# Nanobody replacements on the Glu11 and C-terminal face of peptidyl-tRNA hydrolase

The binder covers a continuous patch of its target made from a loop near the N-terminus, the start of one helix, a neighboring strand, the face of a later helix and the C-terminal tail. The patch is mixed: leucine, isoleucine and valine side chains give it greasy ground, while lysines and acidic residues put both charges within reach. The target is a eukaryotic peptidyl-tRNA hydrolase, an enzyme that releases tRNA from stalled peptidyl-tRNA, and the binder is a nanobody. Structures and binding changes alike are a model's predictions, not observations, and whether any of these designs really binds is unknown.

Target sequence: MNRLRAGILEECKLVLVVRTDLKMDKGKIAAQCSHATLACYKAMQKQNPSLLQHWERYGQTKVALKISTEEEMLALERRAKSAGLCARSILDAGRTQIAAGSRTVLGIGPGPVKLVDQITGHLKLL

Starting nanobody sequence: QVQLQESGGGLVQAGGSLRLSCAASGRTSGIRIVGWFRQAPGKEREFVAAIVSVNDFTYDADSVKGRFAISRDNAKNTVYLQMNSLKPEDTAVYYCAALVAEITGGYLRYELYWGQGTQVTVSS

Predicted complex (target, then binder):
């Protein structure tokens, strides 16, 4: 089984990719990123608990990045999964600001920073 | 850019103690992890101990557990390796390394920096 591992001097991070084209306010972004964090956490508890523990012990680093289209977000999700990373999209329930079912935030990881950067290193910080 | 300078090496008898220091200078706010490695002649560099900057979580190699302790002085940007109960097989050049997160142009990047090393010699 080819599970991802991280070396002792290697940091892991959880990346939260935010759709800025949806014009969500700060509170909505915070809530959607929180949903993505929990979705990735719960998935990683099953998928790779030792890598999750590494990320937790090393401070649970989270990095918020921005993109402007759903098409790009879907491509990132596919690339992350092909690389063996956990990836989870958050679909909004439609209670405020944006249409129901909008794909608002993509969580990738937690995973080794070098591998995560291959997927999202071209994106700017939010 | 981060510069790392090791100090505190020297000659010590078996059973003795030394404390190594790794002083960081430059853009030190991005340091995420600091580790100690060692390399004996004819051998590959091996991990010794590491400390995580955000929460001071530490990890030690099995070969030094119970004998070496890594710690950090936040005020001085300095990481220490306390080495007790030294053995001749601990003889090596000891290197400090730091994983640094840097932001340039809105992009987050990671770099690994190494010190020049300090010699530790344990006589029997």
């Amino acid at each position: 089984m080819n599970r991802l591992r991280a070396g002792i001097l290697e940091e892991c991070k959880l990346v939260l990719v935010v759709r800025t084209d949806l014009k969500m306010d700060k509170g909505k972004i915070a809530a959607q990123c929180s949903h993505a964090t929990l979705a990735c956490y719960k998935a990683m508890q099953k998928q790779n608990p030792s890598l999750l523990q590494h990320w937790e012990r090393y401070g649970q680093t989270k990095v918020a990045l921005k993109i402007s289209t759903e098409e790009e977000m879907l491509a990132l999700e596919r690339r992350a999964k092909s690389a063996g990373l956990c990836a989870r999209s958050i679909l909004d329930a439609g209670r405020t600001q944006i249409a129901a079912g909008s794909r608002t935030v993509l969580g990738i990881g937690p995973g080794p920073v070098k591998l995560v950067d291959q997927i999202t290193g071209h994106l700017k910080l939010l | 850019q981060v510069q790392l300078q090791e100090s505190g090496g020297g000659l010590v008898q078996a059973g003795g103690s030394l404390r190594l220091s790794c002083a960081a200078s430059g853009r030190t706010s991005g340091i995420r992890i600091v580790g100690w490695f060692r390399q004996a002649p004819g051998k590959e560099r091996e991990f010794v101990a590491a400390i995580v900057s955000v929460n001071d979580f530490t990890y030690d190699a099995d070969s030094v557990k119970g004998r070496f302790a890594i710690s950090r002085d936040n005020a001085k940007n300095t990481v220490y390796l306390q080495m007790n109960s030294l053995k001749p097989e601990d003889t090596a050049v000891y290197y400090c390394a730091a994983l640094v997160a840097e932001i340039t142009g809105g992009y987050l990047r990671y770099e690994l920096y190494w010190g020049q090393g300090t010699q530790v010699t344990v006589s029997s």

Residues are numbered sequentially along each chain as shown. In the starting model, binder Arg32 in CDR1 formed a salt bridge with target Glu11, and its neighbor Ile33 lay against target Leu9, Glu11 and Tyr58. In CDR2, binder Val52 and Phe57 met target Tyr58, while Tyr59 reached target Ile8. CDR3 covered the rest: binder Leu99 sat by Glu11, Tyr107 by the C-terminal tail, Leu108 by Val63, and Tyr110 by Lys13 and Val113. Each round below was compared with the working design, meaning the best one so far.

## p.Val52Trp and p.Tyr110His

This round combined p.Val52Trp in CDR2 with p.Tyr110His in CDR3. The pair was predicted to impair binding, so the starting nanobody remained the working design. Val52 had rested on target Tyr58, and Tyr110 on target Lys13 and Val113. The model gave no dependable placement for the variant, so its new contacts are unknown. Tryptophan is far bulkier than valine and may have been hard to fit, but the two effects cannot be separated.

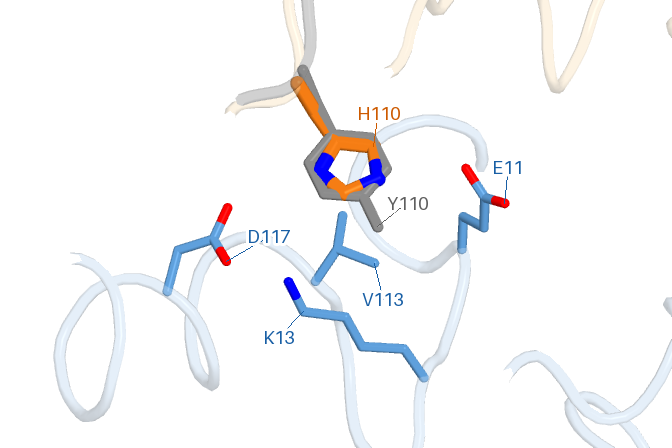
Binder p.Tyr110His near target Glu11, Lys13, Val113 and Asp117, with the old side chain in gray, the new one in orange and the target's residues in blue. Each close-up shows one of several predicted models, with close polar atoms joined by dashes; the discussion ignores those that don't recur across predictions.

## p.Arg32Asn and p.Ile33Asn

Two adjacent CDR1 residues changed together here, p.Arg32Asn and p.Ile33Asn. By the model, the variant was much less likely to bind, and it was not carried forward. Arg32 had paired its charge with target Glu11 and hydrogen-bonded to Thr61, while Ile33 had covered Leu9, Glu11 and Tyr58. No reliable pose came back for the double variant. A plausible reading is that two neutral, polar side chains could replace neither the salt bridge nor the greasy contact.

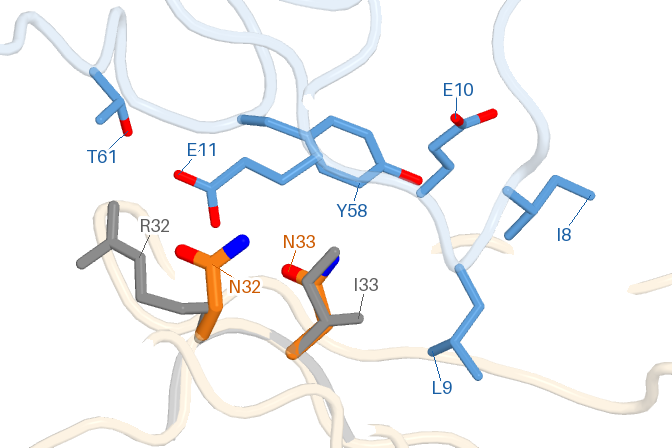
Binder p.Arg32Asn and p.Ile33Asn, laid onto the earlier design's pose, near target Leu9, Glu11, Tyr58 and Thr61.

## p.Arg32Asn and p.Tyr107Ile

The next round paired p.Arg32Asn with p.Tyr107Ile in CDR3. The modelled interface deteriorated badly, and the working design stayed unchanged. Tyr107 had lain along target His122, Leu123 and Lys124, at the far end of the interface from Arg32 and its Glu11 partner. The variant's pose was again too uncertain to read. Losing the positive charge opposite Glu11 probably contributed, though isoleucine also removed an aromatic ring, and this round cannot divide the blame.

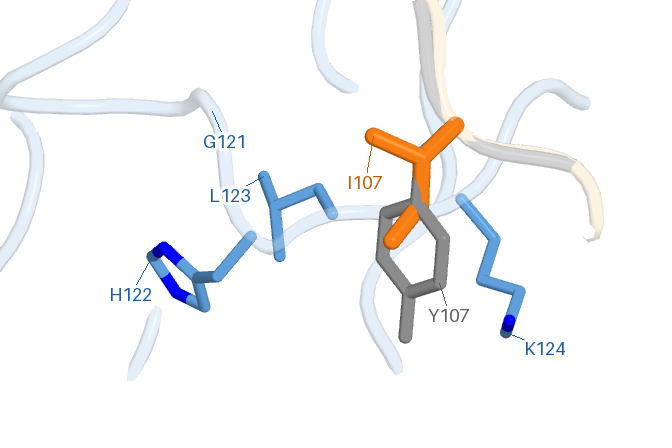
Binder p.Tyr107Ile beside target Gly121, His122, Leu123 and Lys124.

## p.Tyr110Arg

A single replacement, p.Tyr110Arg, was made in CDR3. It was predicted to destabilize the complex, so Tyr110 was kept. The tyrosine had touched target Lys13 and Val113; the arginine lay against Val113 and Lys114 instead. Nearby, binder Gly106 exchanged its backbone pairing with Leu125 for one with Leu123 and gained a backbone hydrogen bond to Lys13. The likely drawback was electrostatic, since Arg110 brought a positive charge close to Lys114 without gaining an acidic partner.

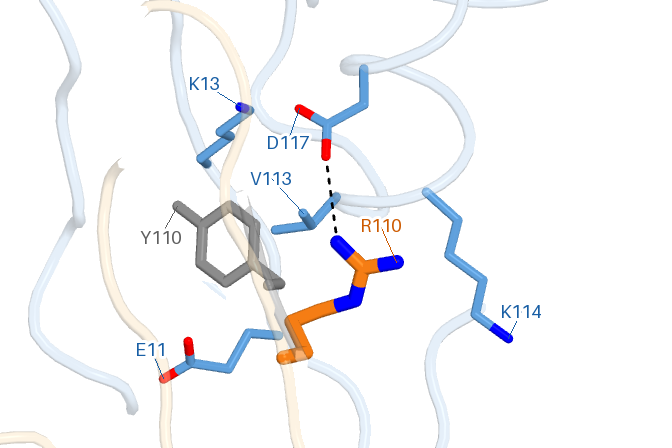
Binder p.Tyr110Arg among target Lys13, Val113, Lys114 and Asp117.

## p.Arg32Glu and p.Leu112Phe

This round joined p.Arg32Glu in CDR1 to p.Leu112Phe at the end of CDR3. It was predicted to impair binding severely, and neither replacement was adopted. Arg32 had held target Glu11 through opposite charge, and Leu112 had rested on target Leu9. The model did not settle on a trustworthy arrangement for the variant. Glutamate at position 32 would face Glu11 with a like charge, which probably hurt, but the part played by phenylalanine is unresolved.

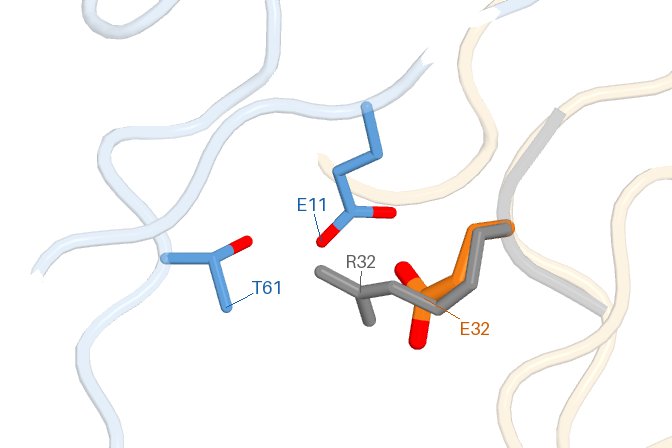
Binder p.Arg32Glu, laid onto the earlier design's pose, facing target Glu11 and Thr61.

## p.Phe57Gln and p.Gly105Glu

Here p.Phe57Gln in CDR2 was tried with p.Gly105Glu in CDR3. Predicted binding was essentially unchanged, and the working design was retained. Phe57 had covered target Arg57 and Tyr58, whereas Gln57 made only light contact with Arg57. Glu105 stayed at the edge of Lys124, much as the glycine had, without forming a salt bridge. The contacts do not show why the reduced coverage at position 57 cost so little, and a small benefit from one replacement could have masked a small loss from the other.

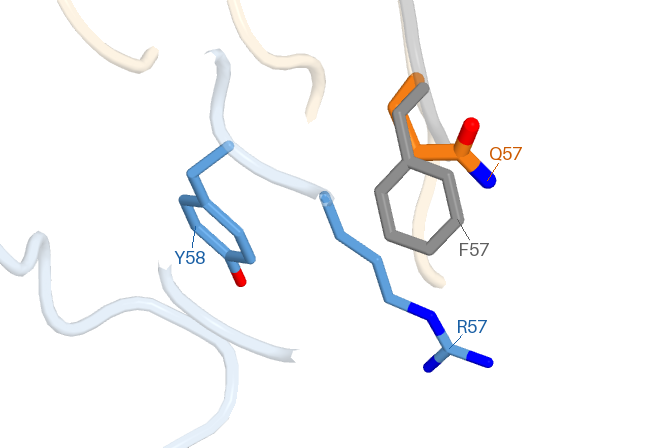
Binder p.Phe57Gln over target Arg57 and Tyr58.

## p.Leu99Asp and p.Tyr107Arg

Two CDR3 residues were replaced, p.Leu99Asp and p.Tyr107Arg. The model considered this variant far less likely to bind, and the working design did not change. Leu99 had sat against target Glu11, and Tyr107 against His122, Leu123 and Lys124. No dependable contacts were available for the new side chains. Charge offers a reasonable explanation: aspartate was introduced near an acidic residue and arginine near a lysine.

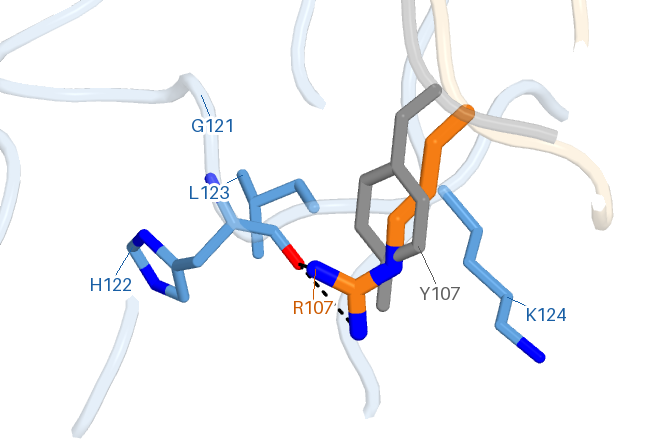
Binder p.Tyr107Arg beside target Gly121, His122, Leu123 and Lys124.

## p.Tyr59Lys

In this round p.Tyr59Lys was the only replacement, at the edge of CDR2. It was predicted to improve binding and became part of the working design. Tyr59 had rested on target Ile8; Lys59 made only slight contact with Ile8 and Tyr58. The listed contacts therefore do not explain the gain. What the result does suggest is that the tyrosine's broader coverage of Ile8 was not essential.

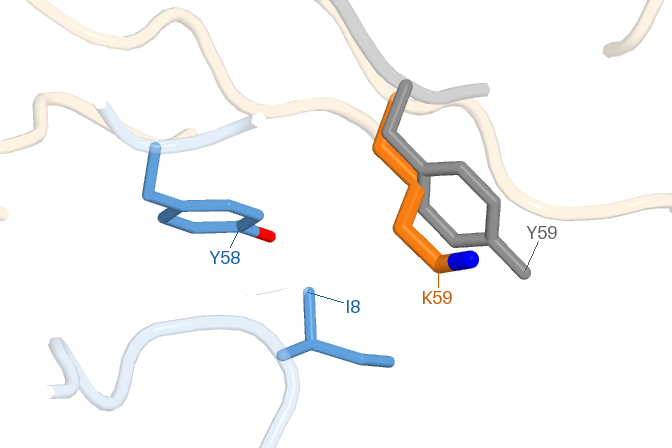
Binder p.Tyr59Lys near target Ile8 and Tyr58.

## p.Tyr107Asp

With Lys59 in place, p.Tyr107Asp was tested alone. The modelled interface deteriorated, and Tyr107 was kept. The tyrosine's contacts with target His122, Leu123 and Lys124 shrank to a light touch on Gly121 and Leu123. Elsewhere, binder Ile33 lost Glu11, Leu108 lost Val63, and Gly106 lost its backbone pairing with Leu125. New contacts from Gly105 to Lys124 and from Tyr110 to Glu11 did not make up the difference. Aspartate's small, charged side chain was probably a poor substitute for the aromatic surface.

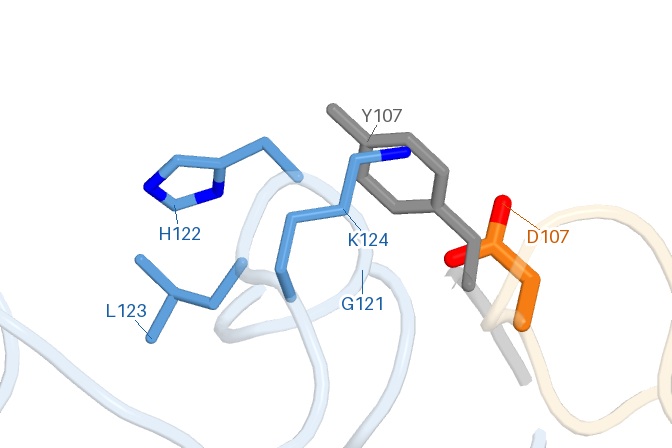
Binder p.Tyr107Asp near target Gly121, His122, Leu123 and Lys124.

## p.Gly105Asp and p.Leu108His

The next pair was p.Gly105Asp and p.Leu108His, both in CDR3. Together they were predicted to stabilize the complex, and both joined Lys59 in the working design. His108 kept the leucine's contact with target Val63 and added a hydrogen bond to Lys13. Asp105 stayed only loosely near Lys124, and binder Tyr110 now also met Glu11. The histidine's added polar contact is a likely source of the gain, but the pair was never split.

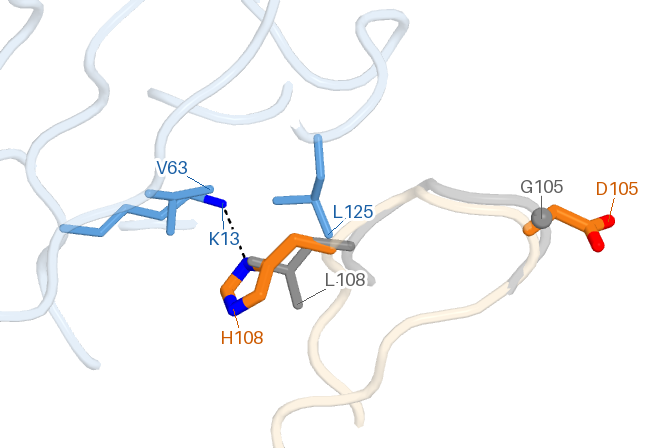
Binder p.Gly105Asp and p.Leu108His near target Lys13, Val63 and Leu125.

## p.Leu99Met and p.Tyr107His

Milder CDR3 substitutions followed, p.Leu99Met with p.Tyr107His. The model predicted no meaningful change in binding, so neither was carried forward. Met99 moved from target Glu10 and Glu11 to Leu9. His107 gave up His122, Leu123 and Lys124 but hydrogen-bonded to Asp117 and lay against Asp117 and Gly121. Both replacements kept the general character of the originals, one greasy and one aromatic, which may be why the balance held.

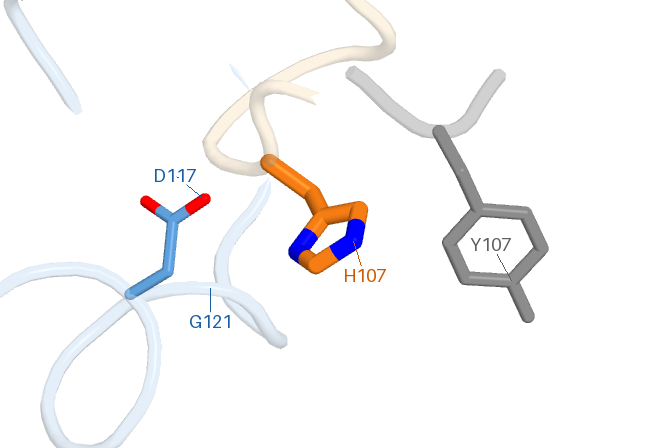
Binder p.Tyr107His near target Asp117 and Gly121, with the old binder laid onto the new pose.

## p.Phe57Ser and p.Tyr110Phe

This round brought together p.Phe57Ser in CDR2 and p.Tyr110Phe in CDR3. A large drop in binding was predicted, and the working design was left as it was. Ser57 kept only a slight contact with target Arg57, losing Tyr58. Phe110 still met Glu11 and Val113, but lost the tyrosine's hydrogen bond to Glu11 and its contact with Lys13; binder His108 also lost its hydrogen bond to Lys13. The missing polar contacts probably mattered, although the smaller residue at position 57 may have contributed as well.

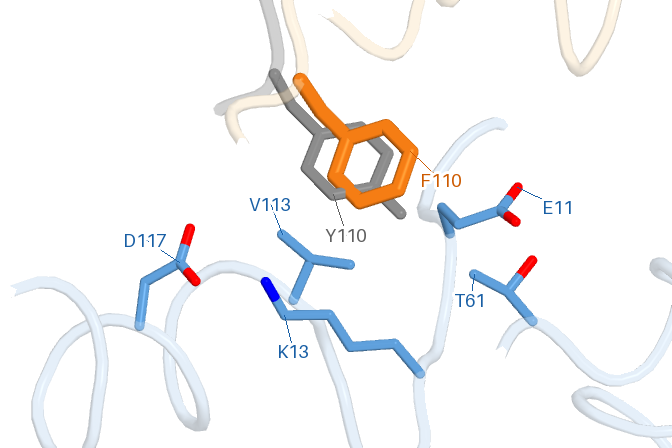
Binder p.Tyr110Phe near target Glu11, Lys13, Val113 and Asp117.

## p.Phe57Tyr and p.Tyr110Arg

Arginine returned to position 110 in this round, p.Tyr110Arg, now accompanied by p.Phe57Tyr. The new combination was more likely to bind, by the model, and both replacements entered the working design. Tyr57 preserved the aromatic contact with target Arg57 and Tyr58. Arg110 again lay against Val113 and Lys114, but this time it formed a salt bridge with Asp117. That acidic partner may explain why arginine was tolerated here and not earlier, though the share due to Tyr57 was not isolated.

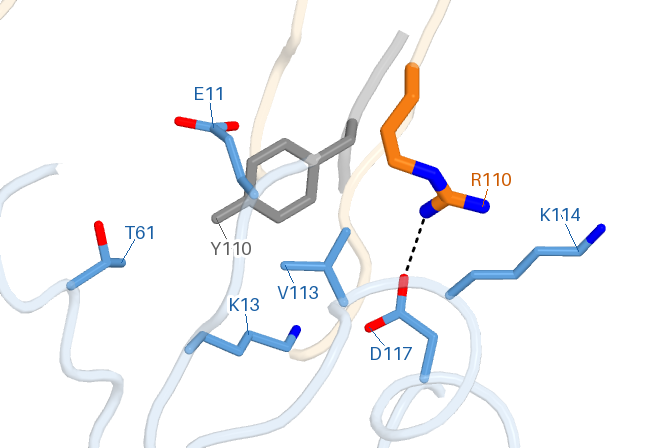
Binder p.Tyr110Arg near target Val113, Lys114 and Asp117.

## p.Leu99Lys and p.Gly106Pro

Next came p.Leu99Lys and p.Gly106Pro in CDR3. The pair was predicted to weaken binding greatly, and the working design stood. Lys99 exchanged the leucine's contact with target Glu11 for a hydrogen bond to the backbone of Leu9. Pro106 lost the backbone hydrogen bonds that Gly106 had made with Lys13 and Leu123, and binder Asp105 lost its salt bridge with Lys124. Proline lacks a backbone N–H, so the lost backbone bonding is a likely part of the cost.

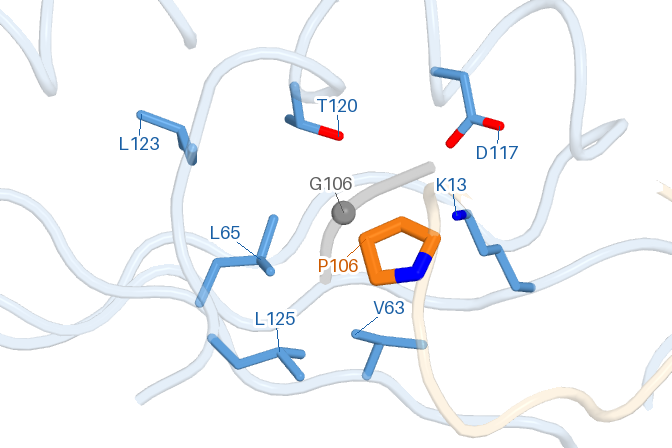
Binder p.Gly106Pro near target Lys13, Val63, Leu123 and Leu125.

## p.Leu99Arg and p.Arg109Asn

The following round combined p.Leu99Arg with p.Arg109Asn. It was predicted to impair binding, and both original residues were retained. Arg99 hydrogen-bonded to the backbone of target Leu9. Asn109 gained contact with Lys114 and a backbone hydrogen bond to Asp117, where Arg109 had held no steady contact. Against these gains, binder Arg32 lost its salt bridge with Glu11 and Asp105 lost the one with Lys124, a plausible reason for the decline.

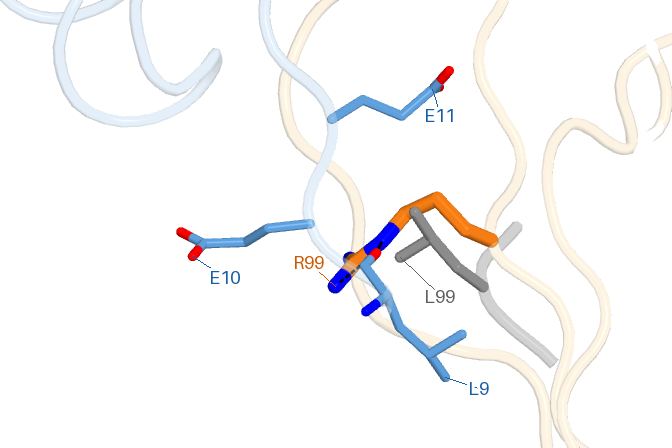
Binder p.Leu99Arg near target Leu9, Glu10 and Glu11.

## p.Val52Met and p.Leu99Arg

Here p.Leu99Arg was joined by p.Val52Met in CDR2. The complex was predicted to be strongly destabilized, and the working design was unchanged. Met52 still rested on target Tyr58, and Arg99 reached both Glu11 and the backbone of Leu9. Binder Ile103 and Gly106 also gained contacts with Leu125. Asp105, however, lost its salt bridge with Lys124, which may have contributed. The contacts alone do not account for so large a loss.

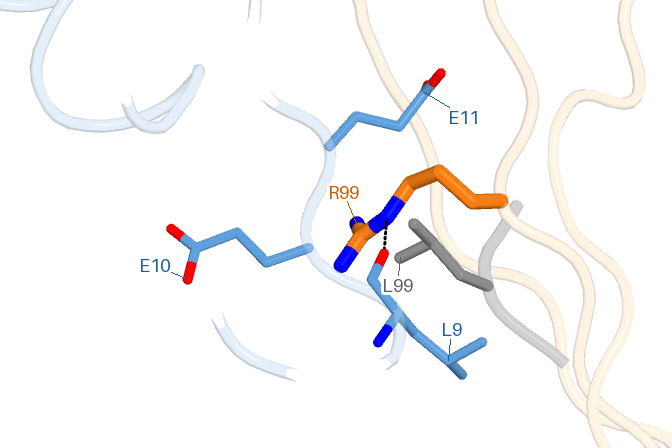
Binder p.Leu99Arg near target Leu9, Glu10 and Glu11.

## The resulting design

The best design overall carried p.Phe57Tyr, p.Tyr59Lys, p.Gly105Asp, p.Leu108His and p.Tyr110Arg. Its predicted binding was far better than that of the starting nanobody.

Final nanobody sequence: QVQLQESGGGLVQAGGSLRLSCAASGRTSGIRIVGWFRQAPGKEREFVAAIVSVNDYTKDADSVKGRFAISRDNAKNTVYLQMNSLKPEDTAVYYCAALVAEITDGYHRRELYWGQGTQVTVSS

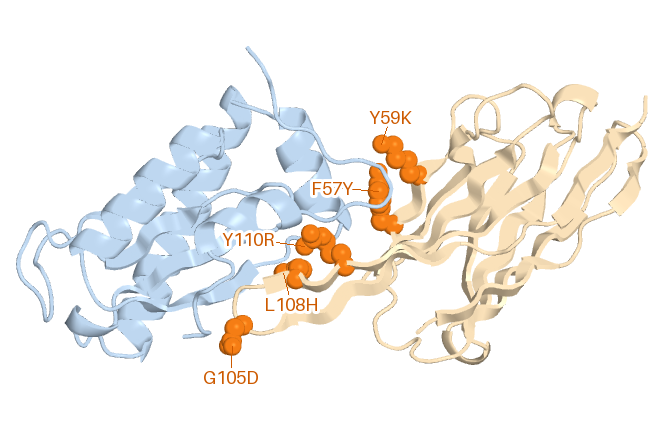
The whole final complex, with the target in pale blue, the binder in pale orange and the side chains that differ from the start as orange spheres.

## What this target wants from a binder

The predictions favored a positive side chain at binder position 32, opposite target Glu11; every pair that put asparagine or glutamate there fared far worse. They also favored greasy residues at 33, 99 and 112 around target Leu9, Glu11 and Tyr58. At 99, methionine was tolerated in a pair, while every pair with a charged residue lost ground. Val52 is best left alone, since both pairs with a larger residue did worse.

At 57, tyrosine belonged to a successful pair and glutamine to a neutral one, so an aromatic ring looks useful but not proven necessary. Lysine at 59 has the clearest support, having been tested alone, even though its contacts do not explain the benefit.

Along the C-terminal tail, the predictions favored an aromatic residue at 107, an acidic one at 105 that can reach Lys124, and histidine at 108 near Lys13. Glycine at 106 preserved useful backbone bonding. Arginine at 110 depended on its surroundings: it looked favorable when paired with Asp117, and unfavorable when it sat near Lys114 without that partner. The broad caution is to avoid like charges facing each other and to check that a new contact does not cost an existing salt bridge.